The binder covered a patch of loops and short strand segments on a pentapeptide repeat-containing protein from Glycomyces, a surface mixing polar and charged side chains with exposed hydrophobic ones. All structures and effects described here were computed, not measured by experiment.

Target sequence: MRFRKIDDERSMRRPAIEAESLEAIEDELDYDFELSDRVLKGDIWAGGSGDGVLEQSSISDADLSGTVLSPFEAVDVTVDHSVLSNGRWERLTARRLEITGSQLVGWQAQFALASDVYVADCRADFAGISIGKAKGPVVFERCRFQNASFLGDFSKAIFIDCSFPGADFSRVANAKGCDMRRSTLAGITGLMSLRGTLITADQAVDLAGELATAAGFTLA

Starting binder, a 63-residue minibinder: MNVPYQVYKKFDIDNFNQEELQLMKKLFQSPRDKEIESKIEAFLESGGSVEDLKKFLRKNFGQ

In the starting model, the binder's first two helices lay across target Asn86, Val105 and Phe126, with Arg88, Arg123, Asp125 and Arg144 nearby.

## Mutant 1: Y8M

Y8M was predicted to bind far worse than the starting design and was discarded. Binder Tyr8, in helix 1, had packed against target Val105, Asp125 and Phe126 and hydrogen-bonded to Arg123 and Asp125. With methionine, no reliable binding mode emerged, suggesting that the ring, its hydroxyl or both anchored this helix.

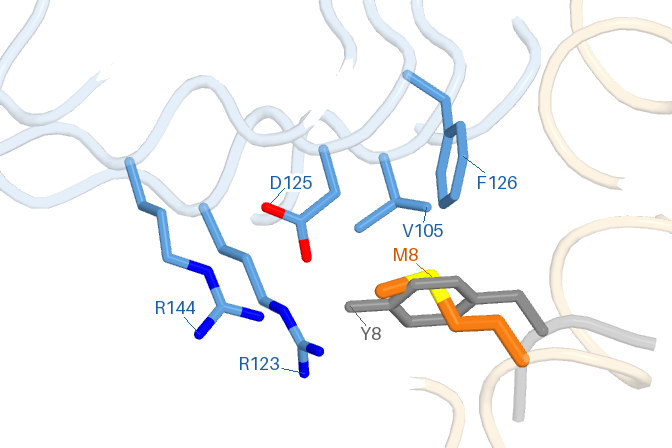
Y8M near target Val105, Arg123, Asp125 and Phe126, with the old side chain gray, the new one orange and target residues blue. Here and below, any dashes link polar atoms that lie close in one sampled model; only those that persist from model to model count as bonds in the text.

## Mutant 2: M1T

M1T was likely highly beneficial for binding relative to the starting design and was carried forward. Binder Met1, in the N-terminal loop, had only grazed target Asn86, whereas Thr1 hydrogen-bonded to it through the backbone. The shorter side chain may have let the terminus settle against the target.

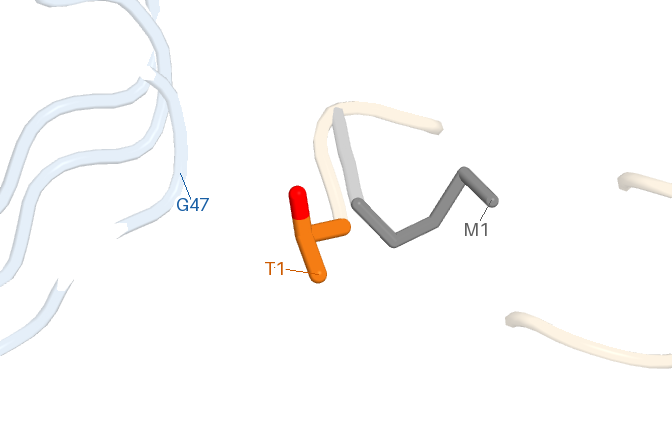
M1T with target Gly47.

## Mutant 3: D14E

With D14E, binding was expected to decrease relative to the best design so far, and the substitution was dropped. Binder Asp14, in the loop after helix 1, made only marginal contact with target Arg144 and Gln146. The longer glutamate formed a salt bridge with Arg144, so the contacts did not explain the decline.

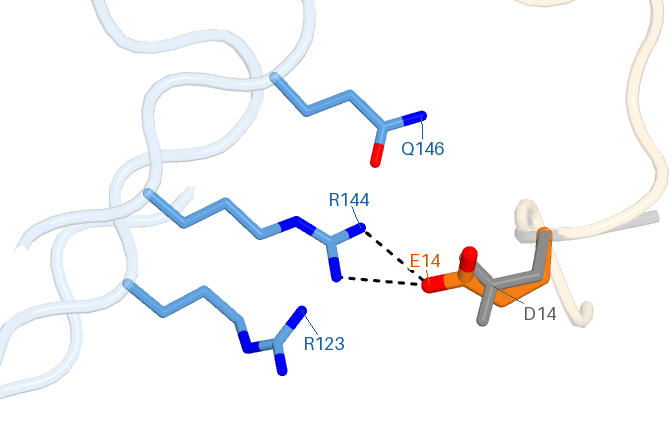
D14E near target Arg123, Arg144 and Gln146.

## Mutant 4: Q18T

Versus the best design so far, Q18T was probably a much weaker binder and was set aside. Neither residue at this helix 2 position touched the target consistently, but binder Thr1 lost its backbone hydrogen bond to target Asn86. The effect may have been indirect, since β-branched threonine suits helices less well than glutamine.

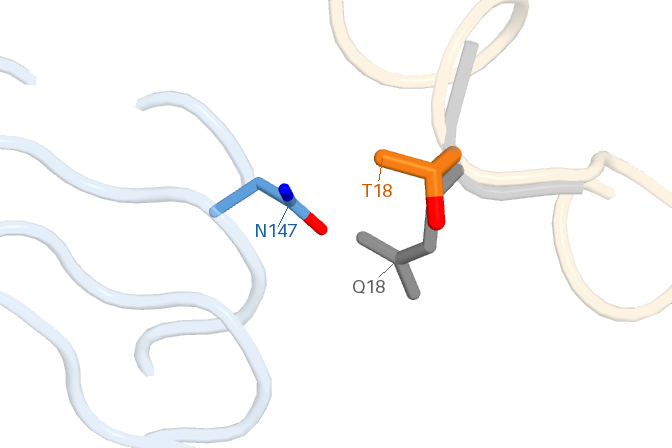
Q18T near target Asn147.

## Mutant 5: Q29R

Q29R was predicted to bind worse than the best design so far and was not kept. Binder Gln29, in helix 2, had hydrogen-bonded to target Ser149 and the backbones of Phe126 and Ala127. Arginine lost the Phe126 bond but packed against and hydrogen-bonded to Gln108, while binder Leu21 gained packing on target Asn147. These exchanges offered no clear explanation.

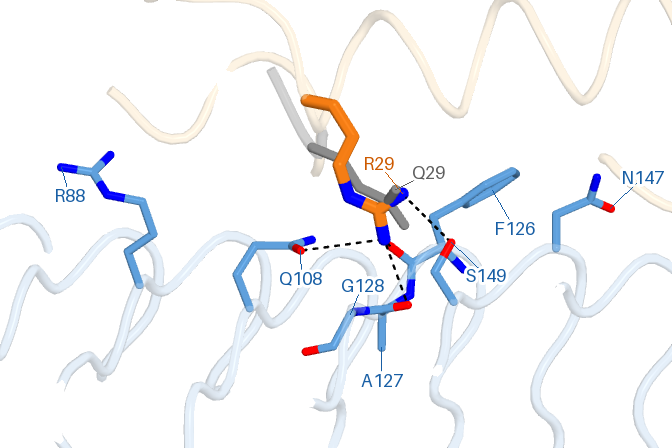
Q29R near target Gln108, Phe126, Ala127 and Ser149.

## Mutant 6: P31S

P31S was likely beneficial for binding relative to the best design so far and was adopted. Binder Pro31, at the end of helix 2, had merely brushed target Arg88; serine's hydroxyl offered a plausible advantage, hydrogen-bonding to Asn86. Elsewhere, binder Gln18 gained a hydrogen bond to target Asn147 and Leu21 packed against Gln146, while Gln29 lost its bonds to Phe126 and Ser149. Replacing the rigid proline may have let the helix reseat.

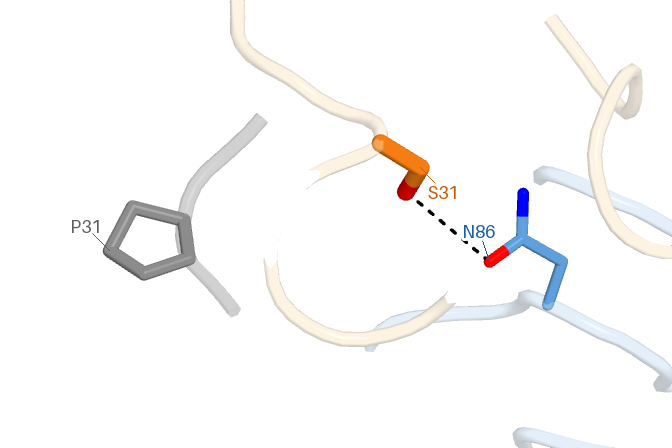
P31S beside target Asn86, with the old binder superimposed on the new pose.

## Mutant 7: M24F and K25E

With M24F and K25E together, binding was expected to fall sharply relative to the best design so far, and neither was retained. Both helix 2 positions still packed against target Phe126. Binder Lys25 had hydrogen-bonded to target Ser149 and the Asn147 backbone, whereas glutamate bonded only to Asn147. Binder Pro4 lost its packing on target Asn86, and binder Asp14 paired with target Arg123 but approached the like-charged Asp125. Added bulk or charge reversal could have been responsible; the two were not separated.

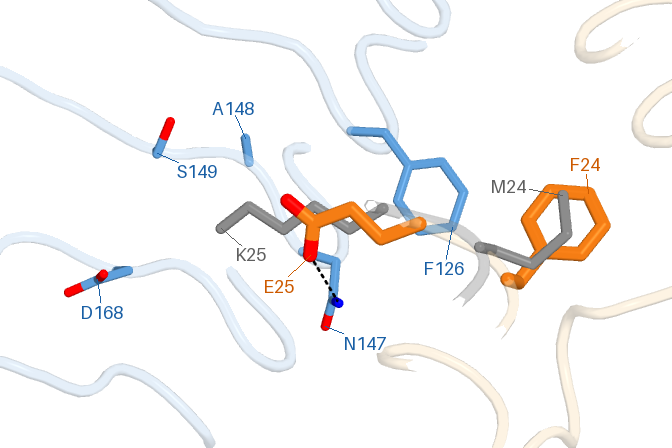
M24F and K25E near target Phe126, Asn147, Ser149 and Asp168.

## Mutant 8: M24R

Versus the best design so far, M24R was probably a far weaker binder and was discarded. Binder Met24 had rested against target Phe126, and the arginine mutant could not be placed on the target with confidence. A charged side chain presumably fitted poorly into this hydrophobic contact.

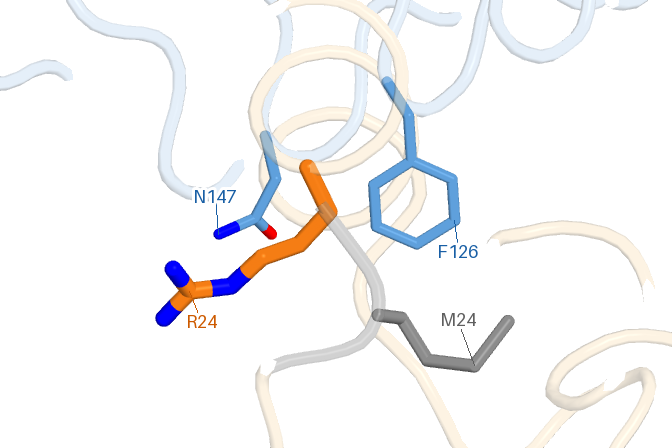
M24R near target Phe126 and Asn147, with the mutant superimposed on the earlier design's pose.

## Mutant 9: M24L

M24L was predicted to bind worse than the best design so far, so methionine stayed. Leucine preserved the packing on target Phe126. Hydrophobicity alone thus seemed insufficient, and the flexible, unbranched methionine may have fitted the ring better.

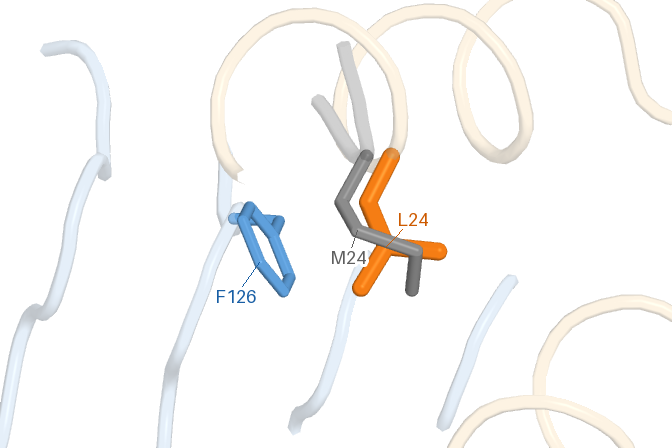
M24L beside target Phe126.

## Mutant 10: F28Y

F28Y was likely highly detrimental to binding relative to the best design so far and was dropped. Binder Phe28, in helix 2, packed against target Asn86, Val105, Gly106 and Phe126. Tyrosine kept these contacts but gained no hydrogen bond, and binder Pro4 lost its packing on Asn86. The site may have had neither room nor a partner for the hydroxyl.

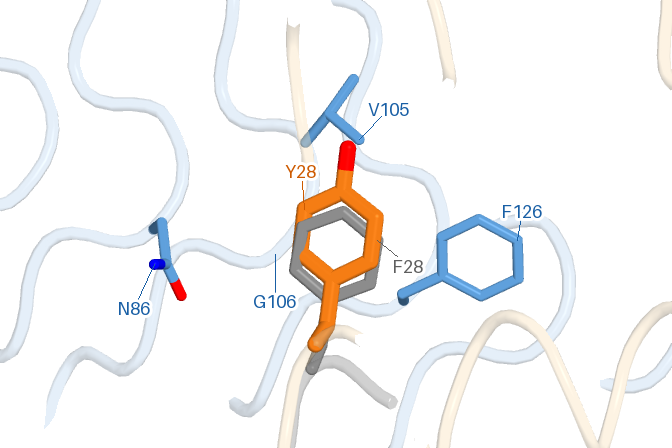
F28Y among target Asn86, Val105, Gly106 and Phe126.

## Mutant 11: F28S

With F28S, binding was expected to drop steeply relative to the best design so far, and phenylalanine was retained. No dependable pose was found, probably because serine was too small and polar to fill the ring's place. Together with F28Y, this pointed to a preference for a large, wholly nonpolar group.

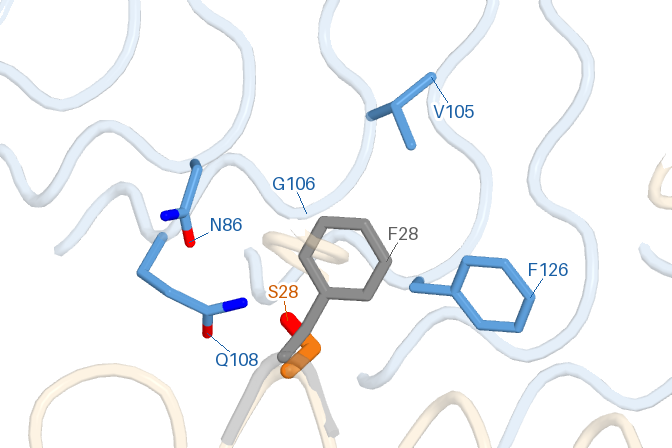
F28S near target Asn86, Val105, Gly106 and Phe126, with the mutant superimposed on the earlier design's pose.

## Mutant 12: N2S

Versus the best design so far, N2S was probably the stronger binder and was carried forward. Binder Asn2, in the N-terminal loop, had packed against and hydrogen-bonded to target Ser65. Serine bonded to Ser65 through the backbone and packed against both Ser65 and Asn86. Binder Thr1 gained a backbone hydrogen bond to target Asp63, and binder Tyr5 gained packing and a hydrogen bond with target Gln103. The smaller residue apparently allowed a closer fit.

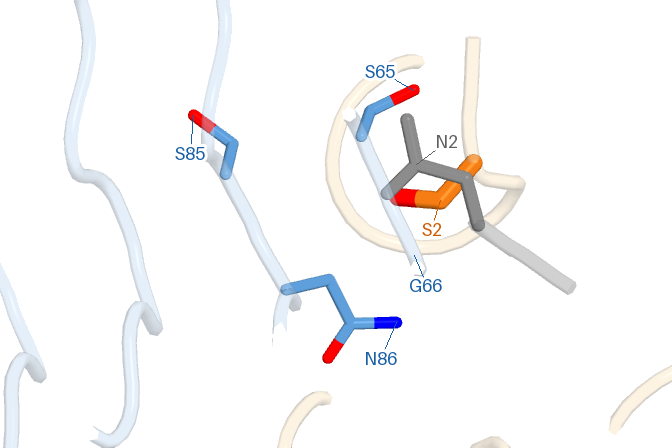
N2S near target Ser65, Gly66, Ser85 and Asn86.

## Mutant 13: L21M

L21M was predicted to bind worse than the best design so far and was set aside. Binder Leu21, in helix 2, packed against target Phe126, Gln146 and Asn147. Methionine lost the Gln146 contact, and the hydrogen bonds from binder Thr1 to target Asp63 and binder Gln18 to target Asn147 disappeared. Leucine's branched shape may have held the helix in place better.

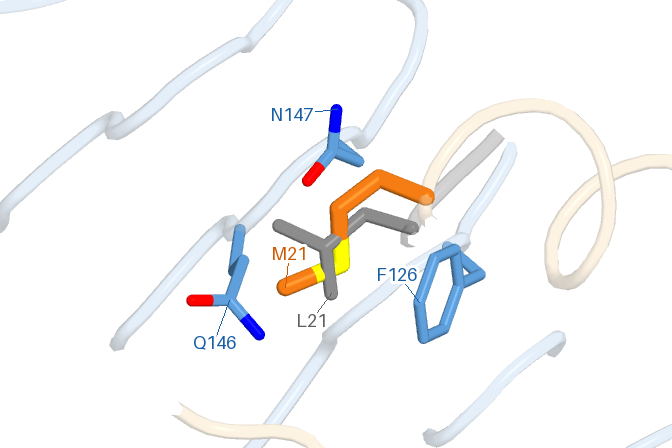
L21M near target Phe126, Gln146 and Asn147.

## Mutant 14: S2F

S2F was likely very detrimental to binding relative to the best design so far and was not kept. Phenylalanine packed against target Ser65, Gly66 and Asn86, but the backbone hydrogen bonds from binder Ser2 to Ser65 and Thr1 to Asp63 were lost. As with N2S, the result suggested that a small side chain let the backbone approach the target.

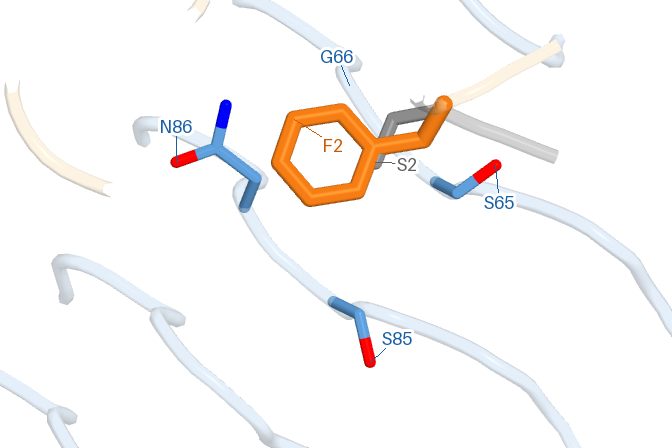
S2F near target Ser65, Gly66, Ser85 and Asn86.

## Mutant 15: L21R and F28Y

With L21R and F28Y combined, binding was expected to decrease greatly relative to the best design so far, and both were discarded. Binder Leu21 and Phe28 had each packed against target Phe126, and the double mutant had no well-defined pose. F28Y alone had already fared poorly in an earlier design; the charge at position 21 may have added to the problem but was not tested alone.

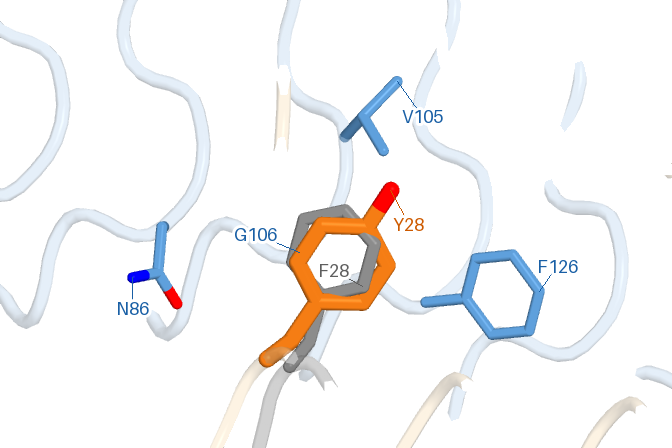
F28Y among target Asn86, Val105, Gly106 and Phe126.

## Mutant 16: R32H and E41K

Versus the best design so far, the R32H and E41K mutant was probably the stronger binder, and both substitutions were kept. Binder Arg32, in the loop after helix 2, had packed against the like-charged target Arg88. Histidine, usually neutral, kept that packing and a hydrogen bond to the Asn86 backbone, and added packing on Gly66. Position 41, in helix 3, had no stable target contact before or after. Relief of repulsion was a plausible cause, but neither substitution was isolated.

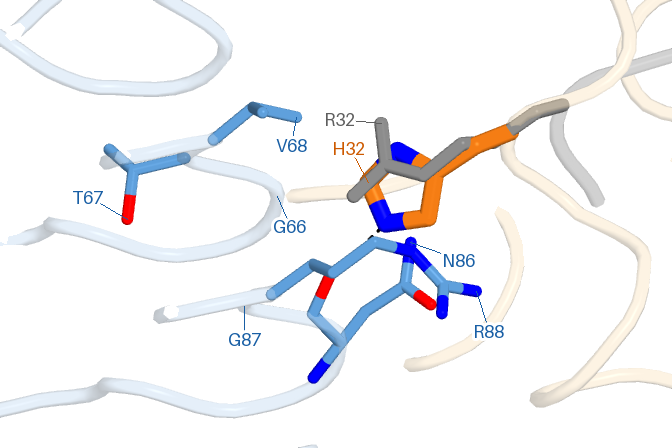
R32H near target Gly66, Asn86 and Arg88.

## Final design and target preferences

The best design overall carried M1T, N2S, P31S, R32H and E41K. It was predicted to bind far better than the starting design, with a confidently modelled interface.

Final sequence: TSVPYQVYKKFDIDNFNQEELQLMKKLFQSSHDKEIESKIKAFLESGGSVEDLKKFLRKNFGQ

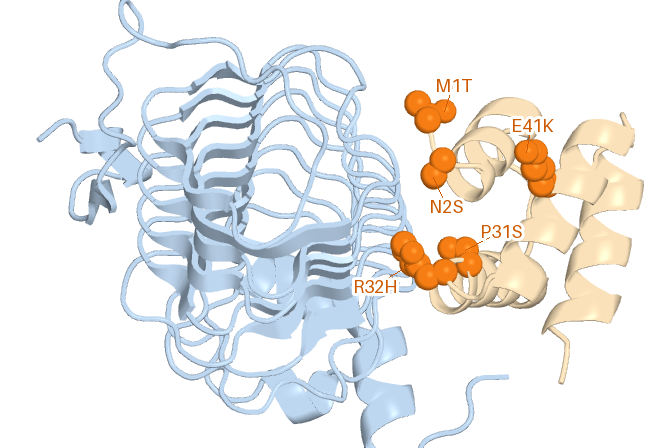
The final complex, with the target pale blue, the binder pale orange and side chains differing from the start shown as orange spheres.

The predictions favored a closely fitted hydrophobic core around target Val105 and Phe126: binder Phe28 without an added hydroxyl, flexible Met24, branched Leu21, and Tyr8, which also hydrogen-bonded to target Arg123 and Asp125. Binder Pro4, Tyr5, Ile13 and Lys25 added packing but were not varied individually.

At the rim, the predictions favored small polar residues at binder positions 1, 2 and 31, hydrogen-bonding to target Asp63, Ser65 and Asn86, respectively. Glutamine was preferred to the alternatives tried at 18 and 29, and aspartate to glutamate at 14. They argued against bulk at position 2, charge at 24 and a small or hydroxyl-bearing side chain at 28, and, more tentatively, against a positive charge facing target Arg88.